Biochemist: The target is the 2Fe-2S ferredoxin-type domain of bovine mitochondrial adrenodoxin: ITVHFINRDGETLTTKGKIGDSLLDVVVQNNLDIDGFGACEGTLACSTCHLIFEQHIFEKLEAITDEENDMLDLAYGLTDRSRLGCQICLTKAMDNMTVRVPDAV

The starting nanobody is: EVQLVESGGGLVQPGGSLTLSCAASGFTISNYLTAWYRQAPGKKRELVAYISHHGTPEYMDSVKGRFTISRDNAKNSVYLQMNSLRAEDTAVYYCAKGQRDYYTGERSSGHYWGQGTLVTVSS

Predicted starting complex, target first:
Amino acid sequence: ITVHFINRDGETLTTKGKIGDSLLDVVVQNNLDIDGFGACEGTLACSTCHLIFEQHIFEKLEAITDEENDMLDLAYGLTDRSRLGCQICLTKAMDNMTVRVPDAV
Amino acid sequence: EVQLVESGGGLVQPGGSLTLSCAASGFTISNYLTAWYRQAPGKKRELVAYISHHGTPEYMDSVKGRFTISRDNAKNSVYLQMNSLRAEDTAVYYCAKGQRDYYTGERSSGHYWGQGTLVTVSS
């Protein structure tokens, strides 16, 4: 499926991922140029995979765990549609979705 | 007014111990997650440990087994006990308040952290 990442400079990075891949997997496997993304490699030790989802996608995401929620609470630029991308795996409904990369502090 | 004041930093030899304190005012510390960060010269600020509003601690791998975070609700304070210190632990340590009040559901804007306290580990 196709995913569009709006990078911090406003550039849209369009790539493809397999259903079941996390959004961190998509960034790493396709070598997307997103500075500092996924620094802890999905271990919930950082918030650098913070992504902002479209509302209709966000509503259908799997329930956030307490561990993800705690780490996300420390993220800069938090919104009501924020999740950690290393915890979100692609589904068919996500084809052509757009996610935004928030500013880092 | 929300304030966080770090203290307890100093010079210590490798293998030594220090206890850092974070005194909070202007909010009830048990309603929020509290975290310790550190920043070495020329490096980005990095998370060290946090304690959830429930009182459950979590530690980054680099400090697991050596550091202990704790909270004293009566003193409205959080502590970081640092043991077996290494040269790479040298940094300015900051405590930070989480954004969500777990009892009211309100979210504050931005991160709050204090002035920092310097820890130097050197022989």
């Amino acid at each position: 499926i196709t995913v569009h990442f709006i990078n911090r400079d406003g550039e849209t990075l369009t790539t493809k991922g397999k259903i079941g891949d996390s959004l961190l997997d998509v960034v790493v496997q396709n070598n997307l140029d997103i500075d500092g993304f996924g620094a802890c490699e999905g271990t919930l030790a950082c918030s650098t995979c913070h992504l902002i989802f479209e509302q209709h996608i966000f509503e259908k995401l799997e329930a956030i765990t307490d561990e993800e929620n705690d780490m996300l609470d420390l993220a800069y630029g938090l919104t009501d549609r924020s999740r950690l991308g290393c915890q979100i795996c692609l589904t068919k409904a996500m084809d052509n979705m757009t996610v935004r990369v928030p500013d880092a502090v | 007014e929300v304030q966080l004041v770090e203290s307890g930093g100093g010079l210590v030899q490798p293998g030594g111990s220090l206890t850092l304190s974070c005194a909070a005012s202007g909010f009830t510390i048990s309603n929020y997650l509290t975290a310790w960060y550190r920043q070495a010269p020329g490096k980005k600020r990095e998370l060290v440990a946090y304690i959830s509003h429930h009182g459950t601690p979590e530690y980054m791998d680099s400090v697991k087994g050596r550091f202990t975070i704790s909270r004293d609700n009566a003193k409205n304070s959080v502590y970081l006990q640092m043991n077996s210190l290494r040269a790479e632990d040298t940094a300015v340590y900051y405590c930070a308040k989480g954004q969500r009040d777990y009892y009211t559901g309100e979210r504050s804007s931005g991160h709050y952290w204090g002035q920092g306290t310097l820890v130097t580990v050197s022989s």

Structural biologist: Every structure and binding outcome here is predicted rather than measured.

Biochemist: Numbering sequentially along each chain, the first candidate is Q99N in CDR3. Gln99 hydrogen-bonds to target Asp73 and Ala75 and rests against Leu78. What does a shorter amide do?

Structural biologist: It ties with the parent sequence in silico and is not kept. Its placement on the target is uncertain, so contacts cannot explain the tie.

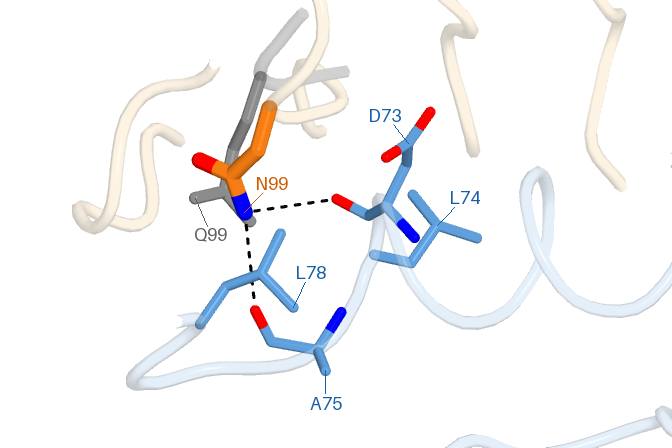
Q99N is shown with the old side chain gray, the new one orange, and target Asp73, Leu74, Ala75 and Leu78 blue. Dashes in these pictures mark polar contacts in a single prediction; only those that persist from model to model count as bonds in the text.

Biochemist: In CDR3, His111 touches target Leu74 and hydrogen-bonds to its backbone. How does H111Y fare?

Structural biologist: The prediction hardly moves, so histidine stays. Tyrosine keeps that bond and lies against target Tyr76, probably an even exchange.

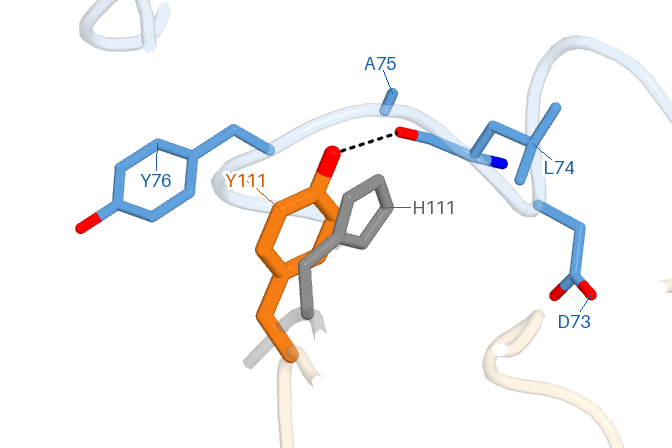
H111Y is shown with target Asp73, Leu74, Ala75 and Tyr76.

Biochemist: What about Y102H, in the same loop? Tyr102 hydrogen-bonds to Asp70 on the target's helix.

Structural biologist: It comes out level and is set aside. Histidine only grazes target Asp73, but binder Gln99 adds a backbone-to-backbone bond with that aspartate, which may compensate.

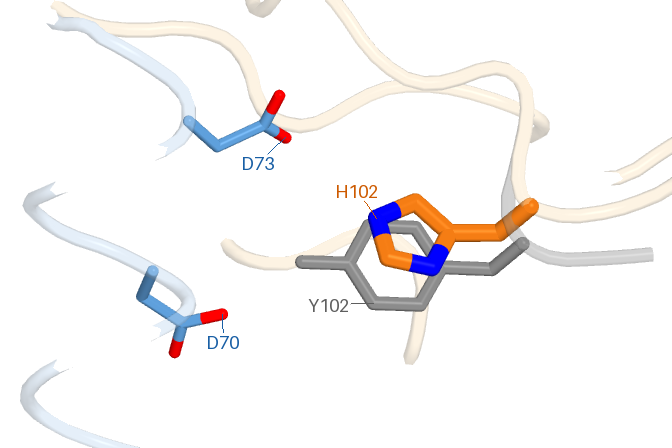
Y102H is shown with target Asp70 and Asp73.

Biochemist: Q99R puts a positive charge where glutamine bonds to the backbone of target Asp73 and Ala75. What happens?

Structural biologist: The candidate underperforms in silico and is dropped. No reliable binding geometry emerges, so I can only suggest that the long, charged side chain fits poorly against this stretch of backbone.

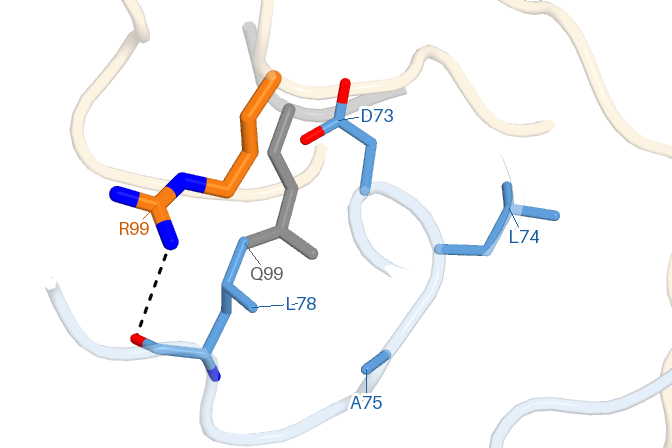
Q99R is shown with target Asp73, Leu74, Ala75 and Leu78.

Biochemist: In CDR2, Ser52 scarcely reaches target Asp70. What does S52N give?

Structural biologist: A slight predicted gain, making this the parent sequence. Asparagine hydrogen-bonds to Asp70, probably because its amide extends farther than serine's hydroxyl. Binder Arg100 also picks up a bond to target Asn69.

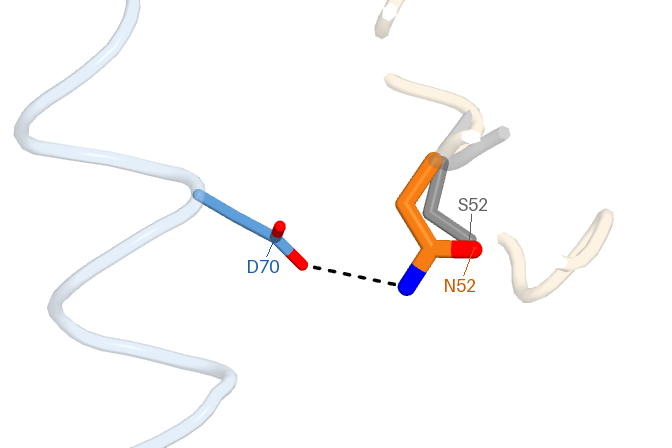
S52N is shown with target Asp70.

Biochemist: Arg107 in CDR3 lies against target Leu78 and forms a salt bridge with Asp80. How about R107L?

Structural biologist: That brings a large predicted loss, and arginine stays. The complex cannot be modelled with confidence, but leucine offers the aspartate neither charge nor a hydrogen bond, which may be the cause.

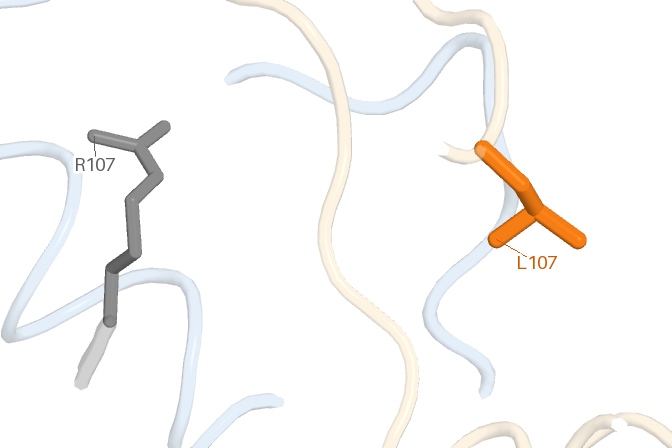
R107L is shown with the old binder laid onto the new pose and no target residue near enough to draw.

Biochemist: Binder His111 now touches target Tyr76 and bonds to the backbone from Leu74 to Tyr76. What does H111W do?

Structural biologist: It matches the parent sequence in silico and is not adopted. Tryptophan covers those three residues without the hydrogen bonds, so added packing may offset the lost polar contacts.

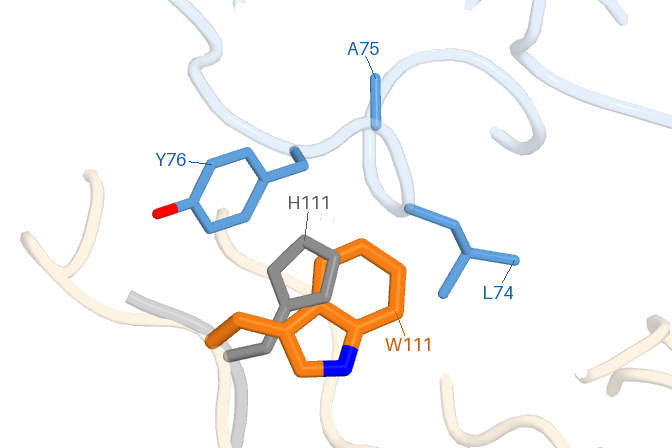
H111W is shown with target Leu74, Ala75 and Tyr76.

Biochemist: E58R reverses a charge in CDR2, where Glu58 sits near target Glu67. What is the result?

Structural biologist: It outperforms the parent sequence in silico and is carried forward with S52N. Arginine hydrogen-bonds to the backbone of target Thr43 and Leu44 and rests on Leu44 and Glu67. It likely both relieves repulsion between two acids and anchors the binder to a neighboring target loop.

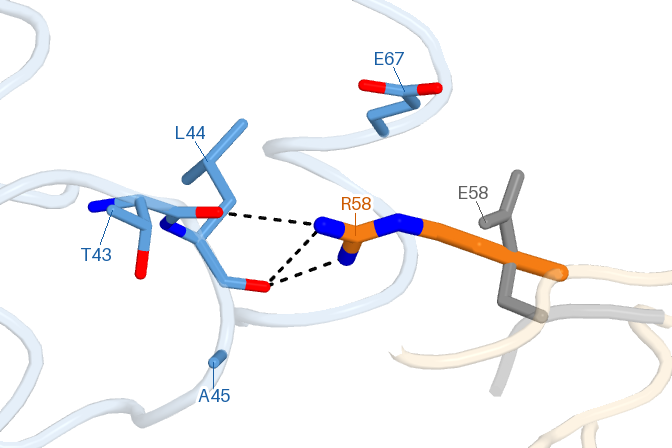
E58R is shown with target Thr43, Leu44, Ala45 and Glu67.

Biochemist: And R107Y? Binder Arg107 currently touches target Leu78 and Thr79 while pairing with Asp80.

Structural biologist: There is no clear predicted change, so the parent sequence stands. Tyrosine retains only the Leu78 contact, suggesting the salt bridge is dispensable. A large side chain with a polar tip may substitute where leucine cannot.

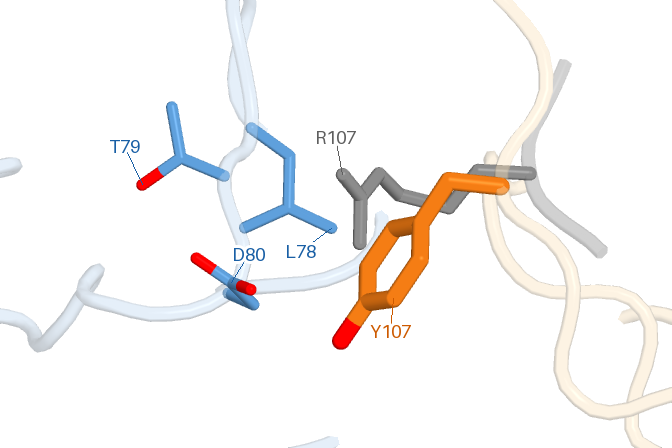
R107Y is shown with target Leu78, Thr79 and Asp80.

Biochemist: Q99Y puts a ring in place of the glutamine that bonds to target Asp73 and Ala75 and touches Leu78. How does it compare?

Structural biologist: About equally in silico, and glutamine remains. The residue's main chain still bonds to target Asp73, while the ring meets Leu74, Ala75 and Tyr76. That packing plausibly makes up for the amide's lost bonds.

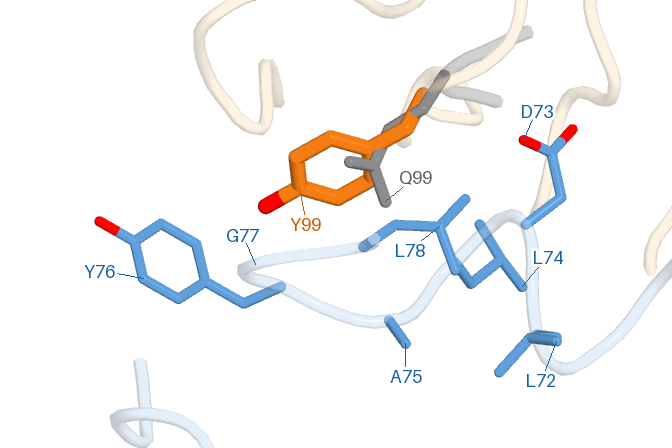
Q99Y is shown with target residues Leu72 through Leu78.

Biochemist: Leu33 in CDR1 sits against target Asp70 and Leu74. What comes of L33R?

Structural biologist: A predicted loss, so leucine is retained. Arginine forms salt bridges with target Asp70 and Asp73, but gives up Leu74, and binder Asn52 loses its hold on Asp70. The new charge pairs apparently do not repay the disrupted packing and hydrogen bonding.

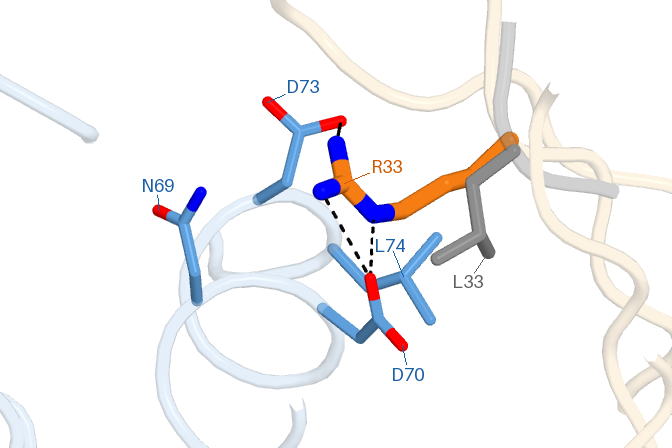
L33R is shown with target Asn69, Asp70, Asp73 and Leu74.

Biochemist: Arg100 in CDR3 hydrogen-bonds to target Asn69, touches Asp73 and Leu78, and bonds to Asp73 through its own backbone. What about R100L?

Structural biologist: The replacement is neutral in silico and is not kept. Leucine preserves just the backbone bond, but binder Arg107 gains a salt bridge with target Asp73, perhaps filling in.

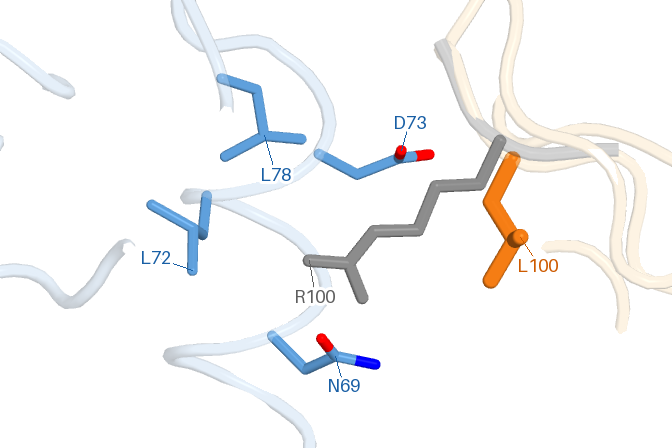
R100L is shown with target Asn69, Leu72, Asp73 and Leu78.

Biochemist: In the present parent sequence, His111 simply rests on target Leu74. How does H111P do?

Structural biologist: This candidate outperforms in silico and becomes the parent sequence. Proline contacts both target Leu74 and Tyr76. Binder Gln99 and Arg100 each give up a main-chain bond to target Asp73 and gain bonds to the backbone of Leu72 and Asn69, respectively. Proline's rigid ring may settle CDR3 into a better-fitting shape.

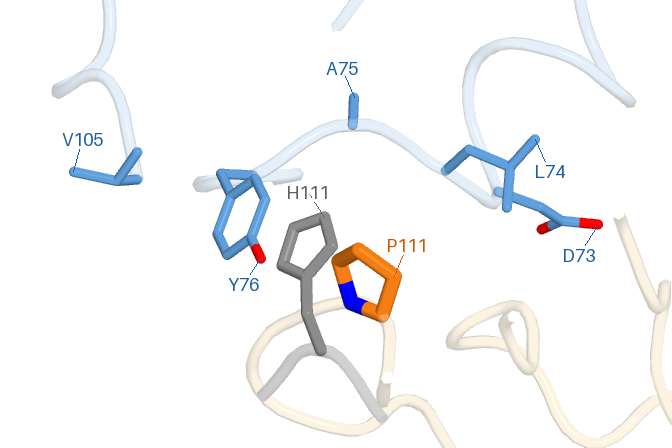
H111P is shown with target Asp73, Leu74, Ala75, Tyr76 and Val105.

Biochemist: Binder Arg107 now bonds to the backbone of target Leu78, besides touching Leu78 and Thr79 and pairing with Asp80. What does R107V give?

Structural biologist: It underperforms in silico and is discarded. Valine only brushes Leu78. Like leucine, it probably lacks the reach and polarity that arginine and tyrosine bring to this target loop.

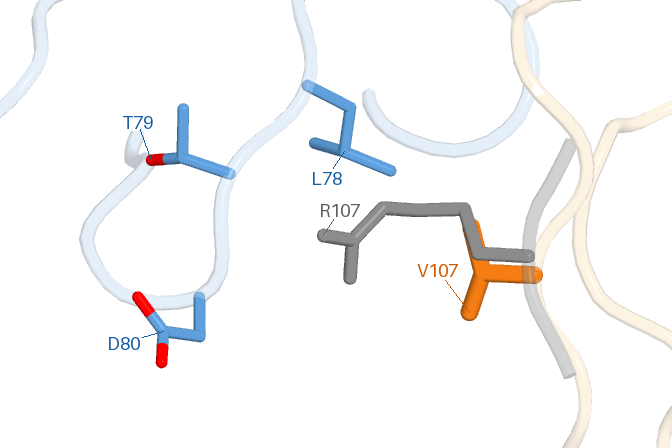
R107V is shown with target Leu78, Thr79 and Asp80.

Biochemist: And R100Y? Binder Arg100 now bonds to both side chain and backbone of target Asn69 and forms a salt bridge with Asp73.

Structural biologist: The outcome is a predicted loss, so arginine stays. Tyrosine manages only a main-chain bond to Asp73. Leucine's earlier tie comes from a parent sequence without this salt bridge, so arginine may matter more alongside Pro111, or the ring may simply fit less well.

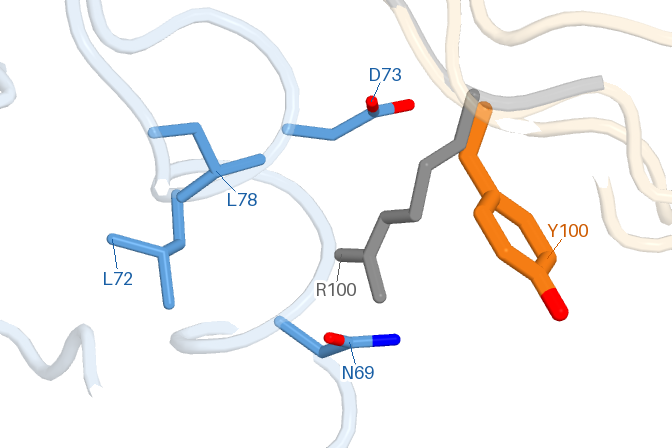
R100Y is shown with target Asn69, Leu72, Asp73 and Leu78.

Biochemist: Which candidate is best overall?

Structural biologist: S52N/E58R/H111P, which far outperforms the starting nanobody in silico, with moderate confidence in its modelled interface. Its sequence is: EVQLVESGGGLVQPGGSLTLSCAASGFTISNYLTAWYRQAPGKKRELVAYINHHGTPRYMDSVKGRFTISRDNAKNSVYLQMNSLRAEDTAVYYCAKGQRDYYTGERSSGPYWGQGTLVTVSS

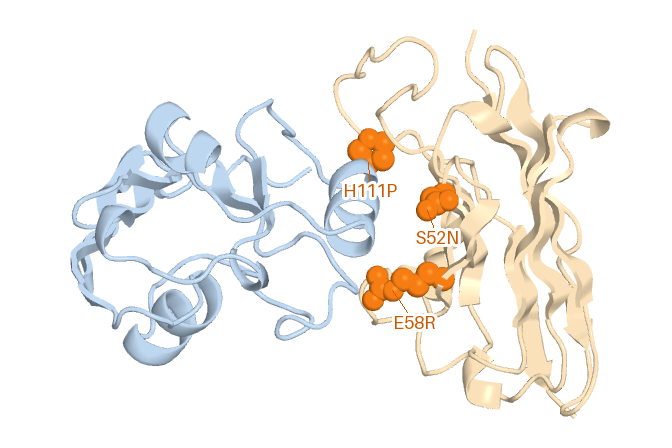
The final complex is shown with the target pale blue, the binder pale orange and the S52N/E58R/H111P side chains as orange spheres.

Biochemist: So what does this target want from a binder?

Structural biologist: The predictions favor a nonpolar center surrounded by hydrogen-bond donors and well-placed positive charges. Binder Leu33, Ala35, Tyr37 and Pro111 gather around target Leu74, with proline preferred over aromatic rings at 111, while framework Leu47 and Met60 cover target Ala45.

Around that center, binder Tyr50 and Asn52 bond to target Asp70, and binder Gln99 to the target backbone near Asp73, though tyrosine is tolerated at 99. Arginine suits binder position 58 near target Glu67, 100 near Asp73, and 107 near Asp80, where tyrosine also serves.

The predictions disfavor an acid at 58, leucine or valine at 107, and tyrosine at 100. They also disfavor arginine at 33 or 99: even on this acidic surface, positive charge appears to help only where it fits without displacing existing contacts.